The starting design is an antibody Fv that sits on a bacterial 8-oxo-dGTP diphosphatase, gripping mainly one loop with CDRs H2, H3, L1 and L3. All structures and binding effects here come from prediction, not from bench experiments.

Target: MKHRAQAIVAVHLILRRDDDVLLGLRVNTGWSDGCWHLPAGHLEAGESPLKALVRESAEELGLTVDPAHAELVHLLHYHEAPPRLNLFFQVRQWSGSPVNAEPNKCADLHWFSLRKLPTPLVGYAGAALARLREGTPYSEWAEAGSAAR

Starting design: VH: QVQLVESGGGVVRPGRSLRLSCAASGFTFSDHLMNWVRQAPGKGLEWVAYIFPNPDIKYYRDSVKGRFTISRDDSKNTLYLQMNSLRTEDTAVYYCARRGGPSEGSPRFGRPFDVWGLGTTVTVSS VL: DIVMTQSPLSLSVTPGEPASISCRSSQSLLNWFEYNSLDWYLQKPGHSPQLLIYLASRRASGVPDRFSGSGSGTEYTLKISRVEAEDVGVYYCMQRLTSPYTFGQGTKLEIK

This is the structural model for those sequences.
């Protein structure tokens, strides 16, 4: 009898204004602190990816995102135990103005051109953003510095 | 070899100021998050402050906010702690500690205090 | 602030015998990737602290394999399988999930 594969699912918000993307500077989170990252969150039990994206957009940025305006643009398989499936949704329309709603975990919010992303940037997020520019829907990532295949 | 050496401790009266220095060698100082940790006589360890490689990002324990300022000069490989309005409860041995750099280890978790200095003693008494 | 509670606060151990130190946190120390943000330090008499164990269970470079760490979430244990005279000192657990970073009270290990 086979056990089904299980993964941790996280959604990532690629909030777009022209050529720019909104990033937050991580602090006090216990991983990649001091690196720029996309707004992101885990799926909760019983939650669909689109519901998680809407919830996280409100919690982290104070935004109202219509799920009809969320486009899944990339899926990144993160090699870990358990593995992680990272979904990246591009959003070009929303209600409200982004605010830093979690200042104890985020030191700054800033718009960056996709052509001039900041350093340091969370590695797998940078890889996904590069794949967005290429139009590639899927990639894999391992933290040993390996690029996705 | 990686080394951290603190200096600038001394005996001062309450309300006065001291500036501690931590000289770093044997690694790329500018890549590392740096910490101050103190230990009062006969007591345990107490984290005081840290500063990121981006020196504008700093955090302090509540009891020293507004009185202490952590800073770094990457051109001199030196970490500083400016201690103003000193109180008797600030009496301690002060250690600087390196947090492992981005060129070492994994971004999936924070890094430990892998290198500690020898400490410098601050005594605040009347 | 995350409170770290160690027990016992003092140990007296016959050389060659095992020792065990527990550390409890007031909240989970698991990060986003489910790594435990918990380290152990040893401060030998007259010396500065030194890293012993990181991420709850990983030995730092040069640390003998008689030291082991275990636990997850809110409960953690440091074990010494056979205590030697050089192991005398004060052992601290520390959380580094979020600032302010906080230490346990320390456990003094002595040889009897």
């Amino acid at each position: 009898m086979k056990h089904r594969a299980q993964a941790i699912v996280a959604v990532h918000l690629i909030l777009r204004r022209d050529d720019d993307v909104l990033l937050g500077l991580r602090v006090n989170t216990g991983w990649s602190d001091g690196c720029w990252h996309l707004p992101a969150g885990h799926l909760e039990a019983g939650e669909s990816p689109l519901k998680a994206l809407v919830r996280e957009s409100a919690e982290e940025l104070g935004l109202t995102v219509d799920p009809a305006h969320a486009e899944l643009v990339h899926l990144l398989h993160y090699h870990e135990a358990p593995p992680r499936l990272n979904l990246f949704f591009q959003v070009r329309q929303w209600s409200g103005s982004p605010v830093n709603a979690e200042p104890n975990k985020c030191a700054d919010l800033h718009w960056f051109s996709l052509r001039k992303l900041p350093t340091p940037l969370v590695g797998y997020a940078g890889a996904a953003l590069a794949r967005l520019r290429e139009g590639t829907p899927y990639s894999e990532w391992a933290e040993a510095g390996s690029a996705a295949r | 070899q990686v080394q951290l050496v603190e200096s600038g401790g001394g005996v001062v009266r309450p309300g006065r100021s001291l500036r501690l220095s931590c000289a770093a060698s044997g690694f790329t100082f500018s890549d590392h998050l740096m910490n101050w940790v103190r230990q009062a006589p006969g007591k345990g360890l107490e984290w005081v402050a840290y500063i990121f490689p981006n020196p504008d990002i700093k955090y302090y324990r509540d009891s020293v906010k507004g009185r202490f300022t952590i800073s770094r000069d990457d051109s001199k490989n030196t970490l500083y702690l400016q201690m103003n309005s000193l109180r008797t409860e600030d009496t301690a041995v002060y250690y600087c500690a390196r947090r492992g750099g981005p060129s070492e280890g994994s971004p999936r978790f924070g890094r430990p205090f892998d290198v500690w200095g020898l400490g410098t003693t601050v005594t605040v008494s009347s | 602030d995350i409170v770290m509670t160690q027990s016992p606060l003092s140990l007296s151990v016959t050389p060659g015998e095992p020792a065990s130190i527990s550390c409890r946190s007031s909240q989970s120390l698991l990060n986003w990737f489910e790594y435990n943000s918990l380290d152990w330090y040893l401060q030998k008499p007259g010396h500065s602290p030194q890293l012993l164990i990181y991420l709850a269970s990983r030995r730092a470079s040069g640390v003998p394999d008689r030291f082991s760490g275990s636990g997850s979430g809110t409960e953690y244990t440091l074990k010494i399988s056979r205590v030697e005279a050089e192991d005398v000192g004060v052992y601290y657990c520390m959380q580094r999930l979020t600032s302010p970073y906080t230490f346990g009270q320390g456990t003094k290990l002595e040889i009897k």

Numbering is sequential along each chain. Binder residues carry VH or VL, and unprefixed residues are the target's. VL W32 and VL F33 pack around W31, while hydrogen bonds hold N28, G30 and S32 in the same loop. Each candidate is made from the incumbent, the best design so far, and compared with it.

Candidate 1 changes VH F to Q at position 52, R to E at 108 and G to N at 110, plus VL F to L at 33. The originals contact, respectively, V27/D33/G34, Y78/E80/E143, the G30 backbone and W31/Y78/R84. It is expected to be a much weaker binder. No reliable pose emerges, perhaps because two aromatic rings and a salt bridge to E80 go together.

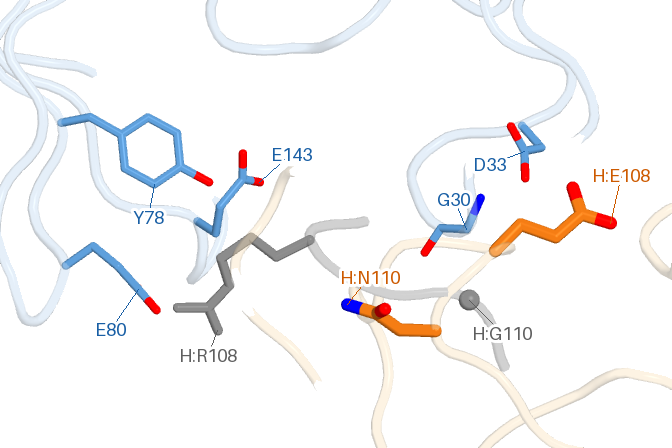
VH R to E at 108 and G to N at 110 are overlaid on the earlier pose near G30 and E80, with old side chains gray, new ones orange and the target blue. Each close-up shows one of several predicted models, with close polar atoms joined by dashes; a bond that most other predictions lack is treated as absent in the text.

Candidate 2 combines VH S to Y at position 106 with VL W to L at 32, E to Y at 34 and R to N at 96. Only the tryptophan has substantial contacts, including W31, A40 and H42. The set is predicted to be strongly deleterious. Placement becomes uncertain, and losing the large ring is a plausible but unproven cause.

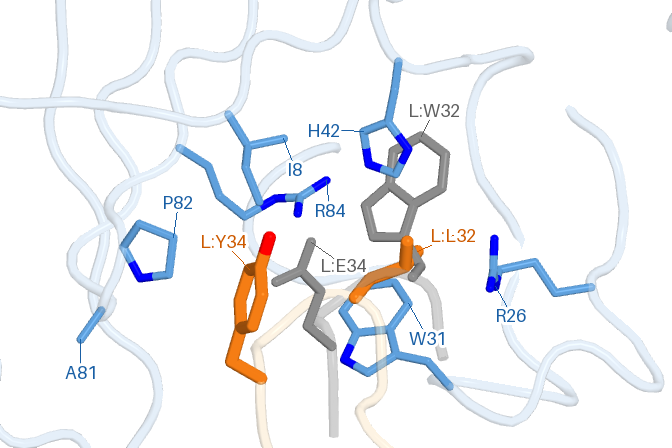
VL W to L at 32 and E to Y at 34 appear with I8, W31 and H42.

Candidate 3 changes VH F to I at position 109, which grazes G30 and W31, and VL F to E at 33, which lies against W31, Y78 and R84. A much weaker binder is expected. With no dependable structure, contacts cannot apportion the blame.

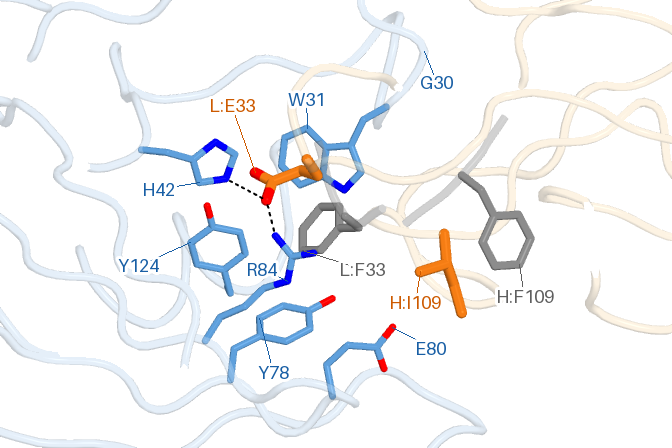
VL F to E at 33 and VH F to I at 109 are shown near W31, Y78 and R84.

Candidate 4 makes only VL F to E at position 33, at that same patch. This is predicted to be strongly deleterious, again leaving the pose unresolved. A carboxylate probably pays too much to shed water between aromatic neighbors.

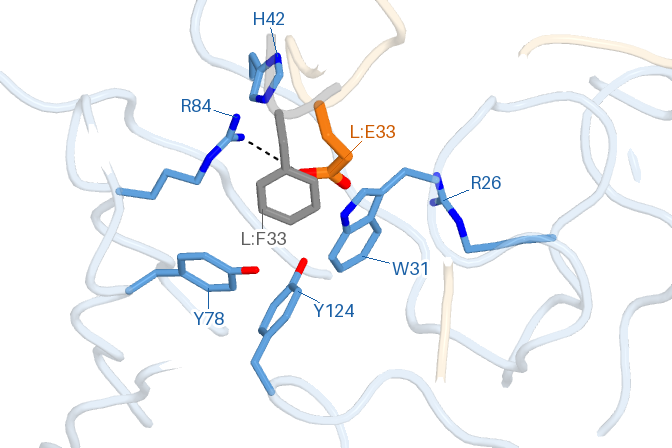
VL F to E at 33 is drawn among W31, Y78 and R84.

Candidate 5 changes VH S to D at position 106 and P to Y at 107, plus VL W to F at 32 and S to H at 99. VH S106 has no stable partner, the proline touches S32 and E143, the tryptophan fills its site beside W31, and VL S99 meets N28. Binding is expected to be far weaker. The pose shifts, VH Y107 disengages and VL F32 keeps only G41, losses that new hydrogen bonds to N28 apparently cannot repay.

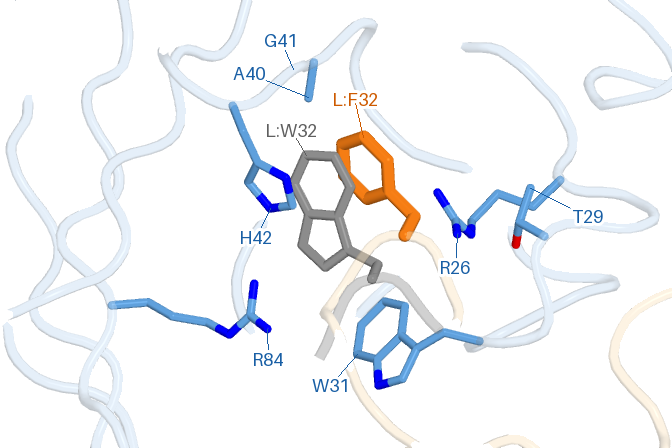
VL W to F at 32 is shown with W31, G41 and H42.

Candidate 6 pairs VH F to Y at position 52, against V27, D33 and G34, with VL S to D at 99, against N28. The pair is predicted to be highly deleterious. No trustworthy pose remains to explain why.

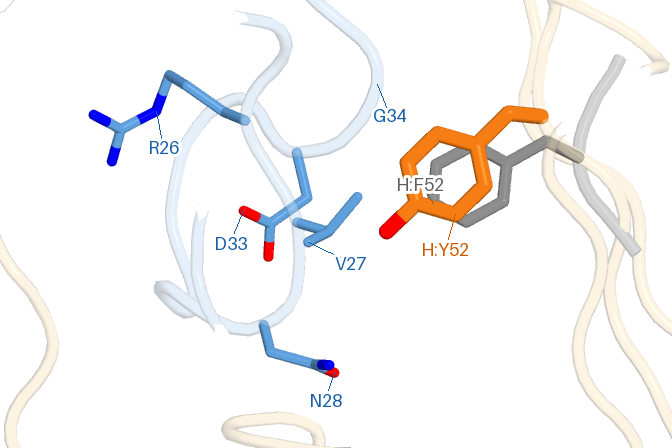
VH F to Y at 52 appears beside V27, D33 and G34.

Candidate 7 changes VH R to D at position 108, F to I at 109 and G to D at 110, plus VL Y to R at 35. The old arginine and tyrosine both engage E80, the phenylalanine grazes the loop, and the glycine bonds to the G30 backbone. It is expected to be a stronger binder and becomes the incumbent.

In a shifted pose, VH D108 meets W31, S32 and V122, VH I109 rests on E143, and VH D110 bonds to the W31 backbone. VL R35 forms salt bridges with E80 and E143, while VH Y50 loses its bond to N28. Moving the positive charge to VL may free H3 to follow the loop, though no change is isolated.

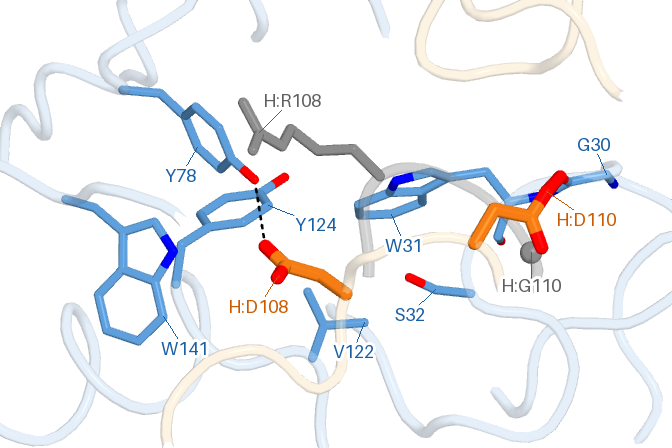
VH R to D at 108 and G to D at 110 appear near W31, S32 and V122, with the old binder overlaid on the new pose.

Candidate 8 changes VH D to L at position 108, which touches W31 and V122 and bonds through its backbone to S32. This is predicted to be deleterious. Leucine trades those partners for C35, suggesting that a short polar residue fits better.

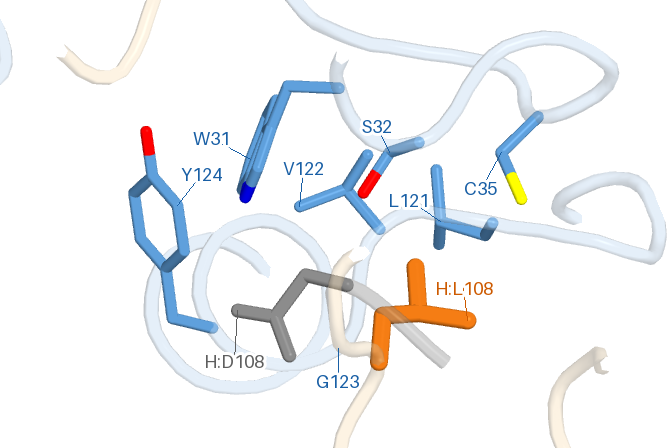
VH D to L at 108 is drawn with W31, S32, C35 and V122.

Candidate 9 changes VH Y to K at position 59, which rests on V27, and VL R to A at 35, the partner of E80 and E143. The pair is predicted to be neutral, so the incumbent stays. Both positions lose contact, and VL R58 loses its bridge to E143, so these interactions seem dispensable.

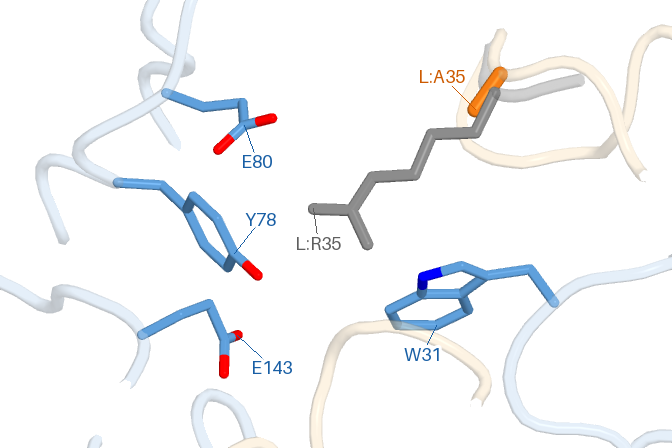
VL R to A at 35 is shown near E80 and E143.

Candidate 10 changes VH Y to W at position 59 and S to G at 103, plus VL S to R at 37 and S to G at 99. The tyrosine touches V27, VH S103 has no lasting contact, and the VL serines bond to G30 and N28, respectively. A far weaker binder is expected. The complex is unresolved, though arginine might crowd the loop backbone.

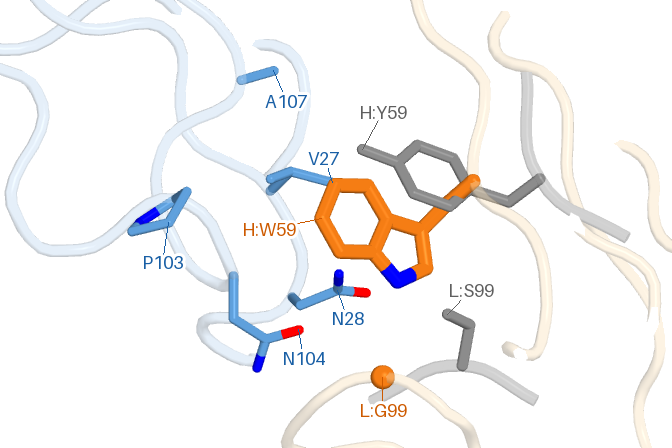
VH Y to W at 59 and VL S to G at 99 appear with V27 and N28.

Candidate 11 changes VH P to L at position 107, now without a steady partner, and VL F to Y at 33, still against W31, Y78 and R84. Together they are predicted to be severely deleterious. There is no convincing pose to interpret.

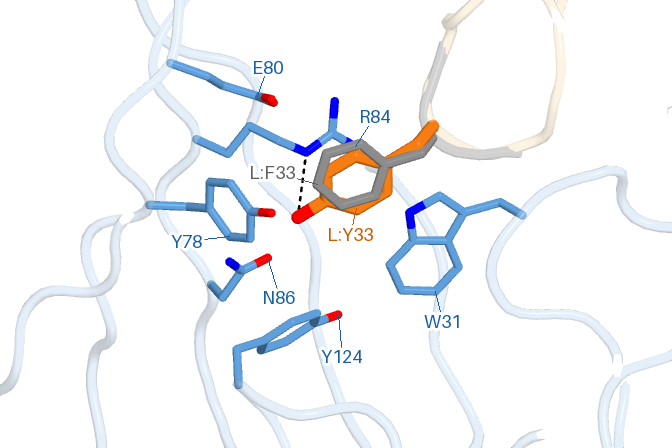
VL F to Y at 33 is drawn beside W31, Y78 and R84.

Candidate 12 makes VL F to Y at position 33 alone, among those same neighbors. It is expected to be a much weaker binder, so this change could account for the previous result. Tyrosine keeps the packing and adds a hydrogen bond to R84, so the contacts don't explain the drop.

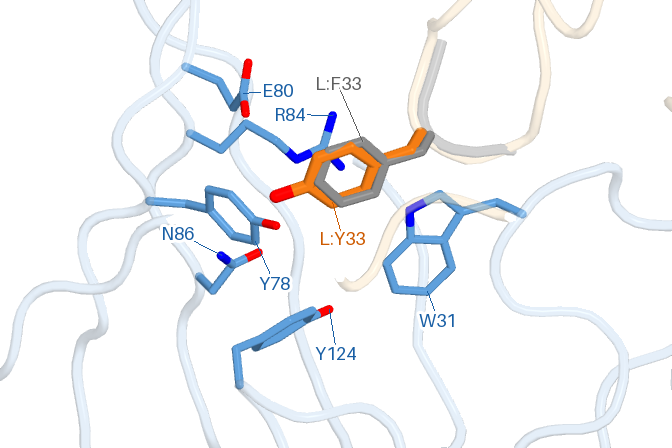
VL F to Y at 33 appears with Y78, R84 and N86.

Candidate 13 changes VH F to T at position 52, currently touching L25, V27 and G34. The change is predicted to be beneficial and is carried forward. Threonine keeps only G34, but VH L33 reaches D33, VH P53 reaches G34, and VH Y50 regains its bond to N28 as VL T98 loses one. The smaller side chain probably lets its neighbors settle closer.

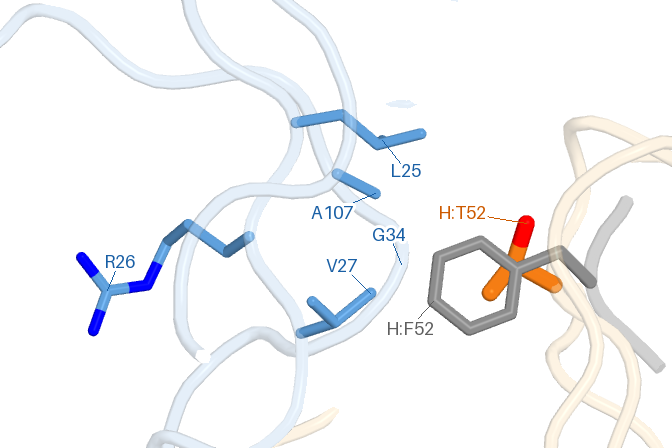
VH F to T at 52 is shown with L25, V27 and G34.

Candidate 14 changes VH N to D at position 54 and D to S at 110, plus VL F to P at 33 and S to F at 99. The originals contact L25, W31, the W31/Y78/R84 patch and N28, respectively. The combination is predicted to be strongly deleterious, with no reliable placement. Proline is a suspect, given that position's sensitivity.

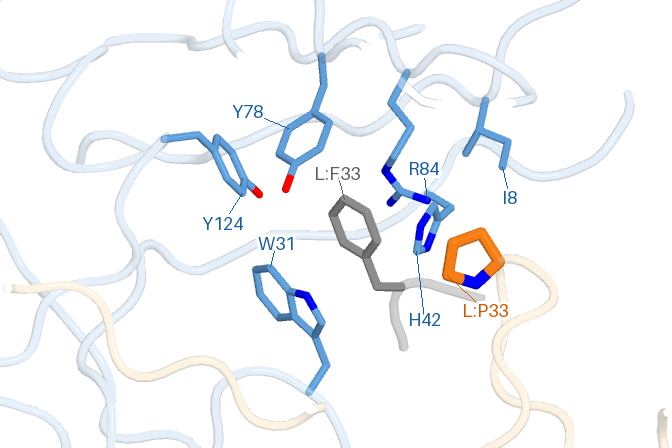
VL F to P at 33 is overlaid on the earlier pose near W31, Y78 and R84.

Candidate 15 changes VH D to E at position 31, which brushes T119 and P120, and VH I to V at 57, which touches A107. It is expected to be a stronger binder, and both changes stay. Their partners are unchanged, and although VH D108 regains V122, the contacts offer little explanation.

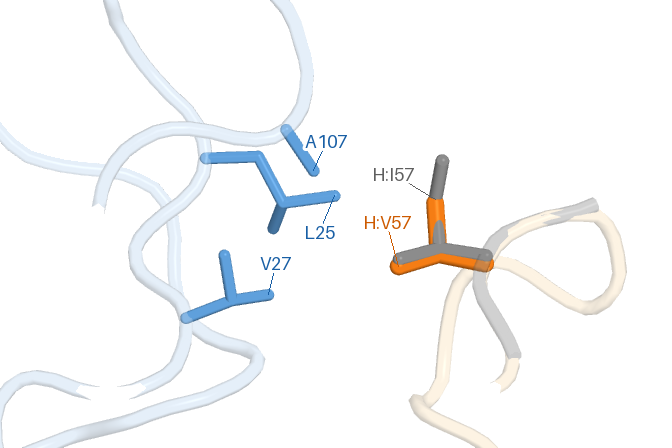
VH I to V at 57 appears beside L25, V27 and A107.

The best design combines candidates 7, 13 and 15 and is expected to be a much stronger binder than the start: VH: QVQLVESGGGVVRPGRSLRLSCAASGFTFSEHLMNWVRQAPGKGLEWVAYITPNPDVKYYRDSVKGRFTISRDDSKNTLYLQMNSLRTEDTAVYYCARRGGPSEGSPDIDRPFDVWGLGTTVTVSS VL: DIVMTQSPLSLSVTPGEPASISCRSSQSLLNWFERNSLDWYLQKPGHSPQLLIYLASRRASGVPDRFSGSGSGTEYTLKISRVEAEDVGVYYCMQRLTSPYTFGQGTKLEIK

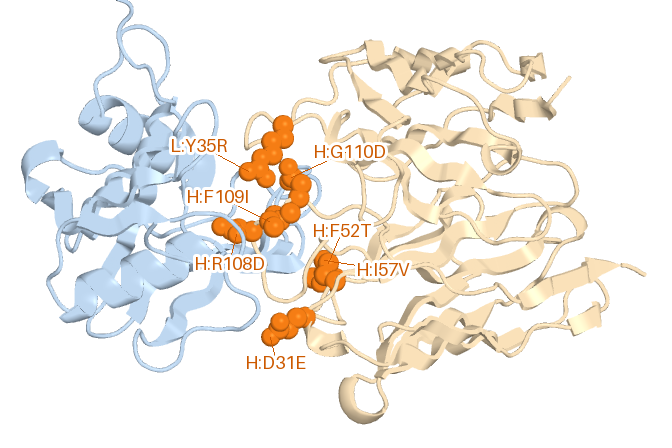
The final complex shows the target in pale blue, the binder in pale orange and the changed side chains as orange spheres.

For this target, the predictions favor aromatic packing around W31 and hydrogen bonds along N28 to S32. Keep phenylalanine at VL 33, avoiding glutamate and even tyrosine. Tryptophan at VL 32 and serines at VL 37 and 99 also look worth keeping, though they are only changed in combinations. Aspartate is favored over leucine at VH 108, alongside VH I109 and VH D110, and compact threonine over phenylalanine at VH 52. Salt bridges to E80 and E143 appear optional, so avoid trading the fit around the loop for them.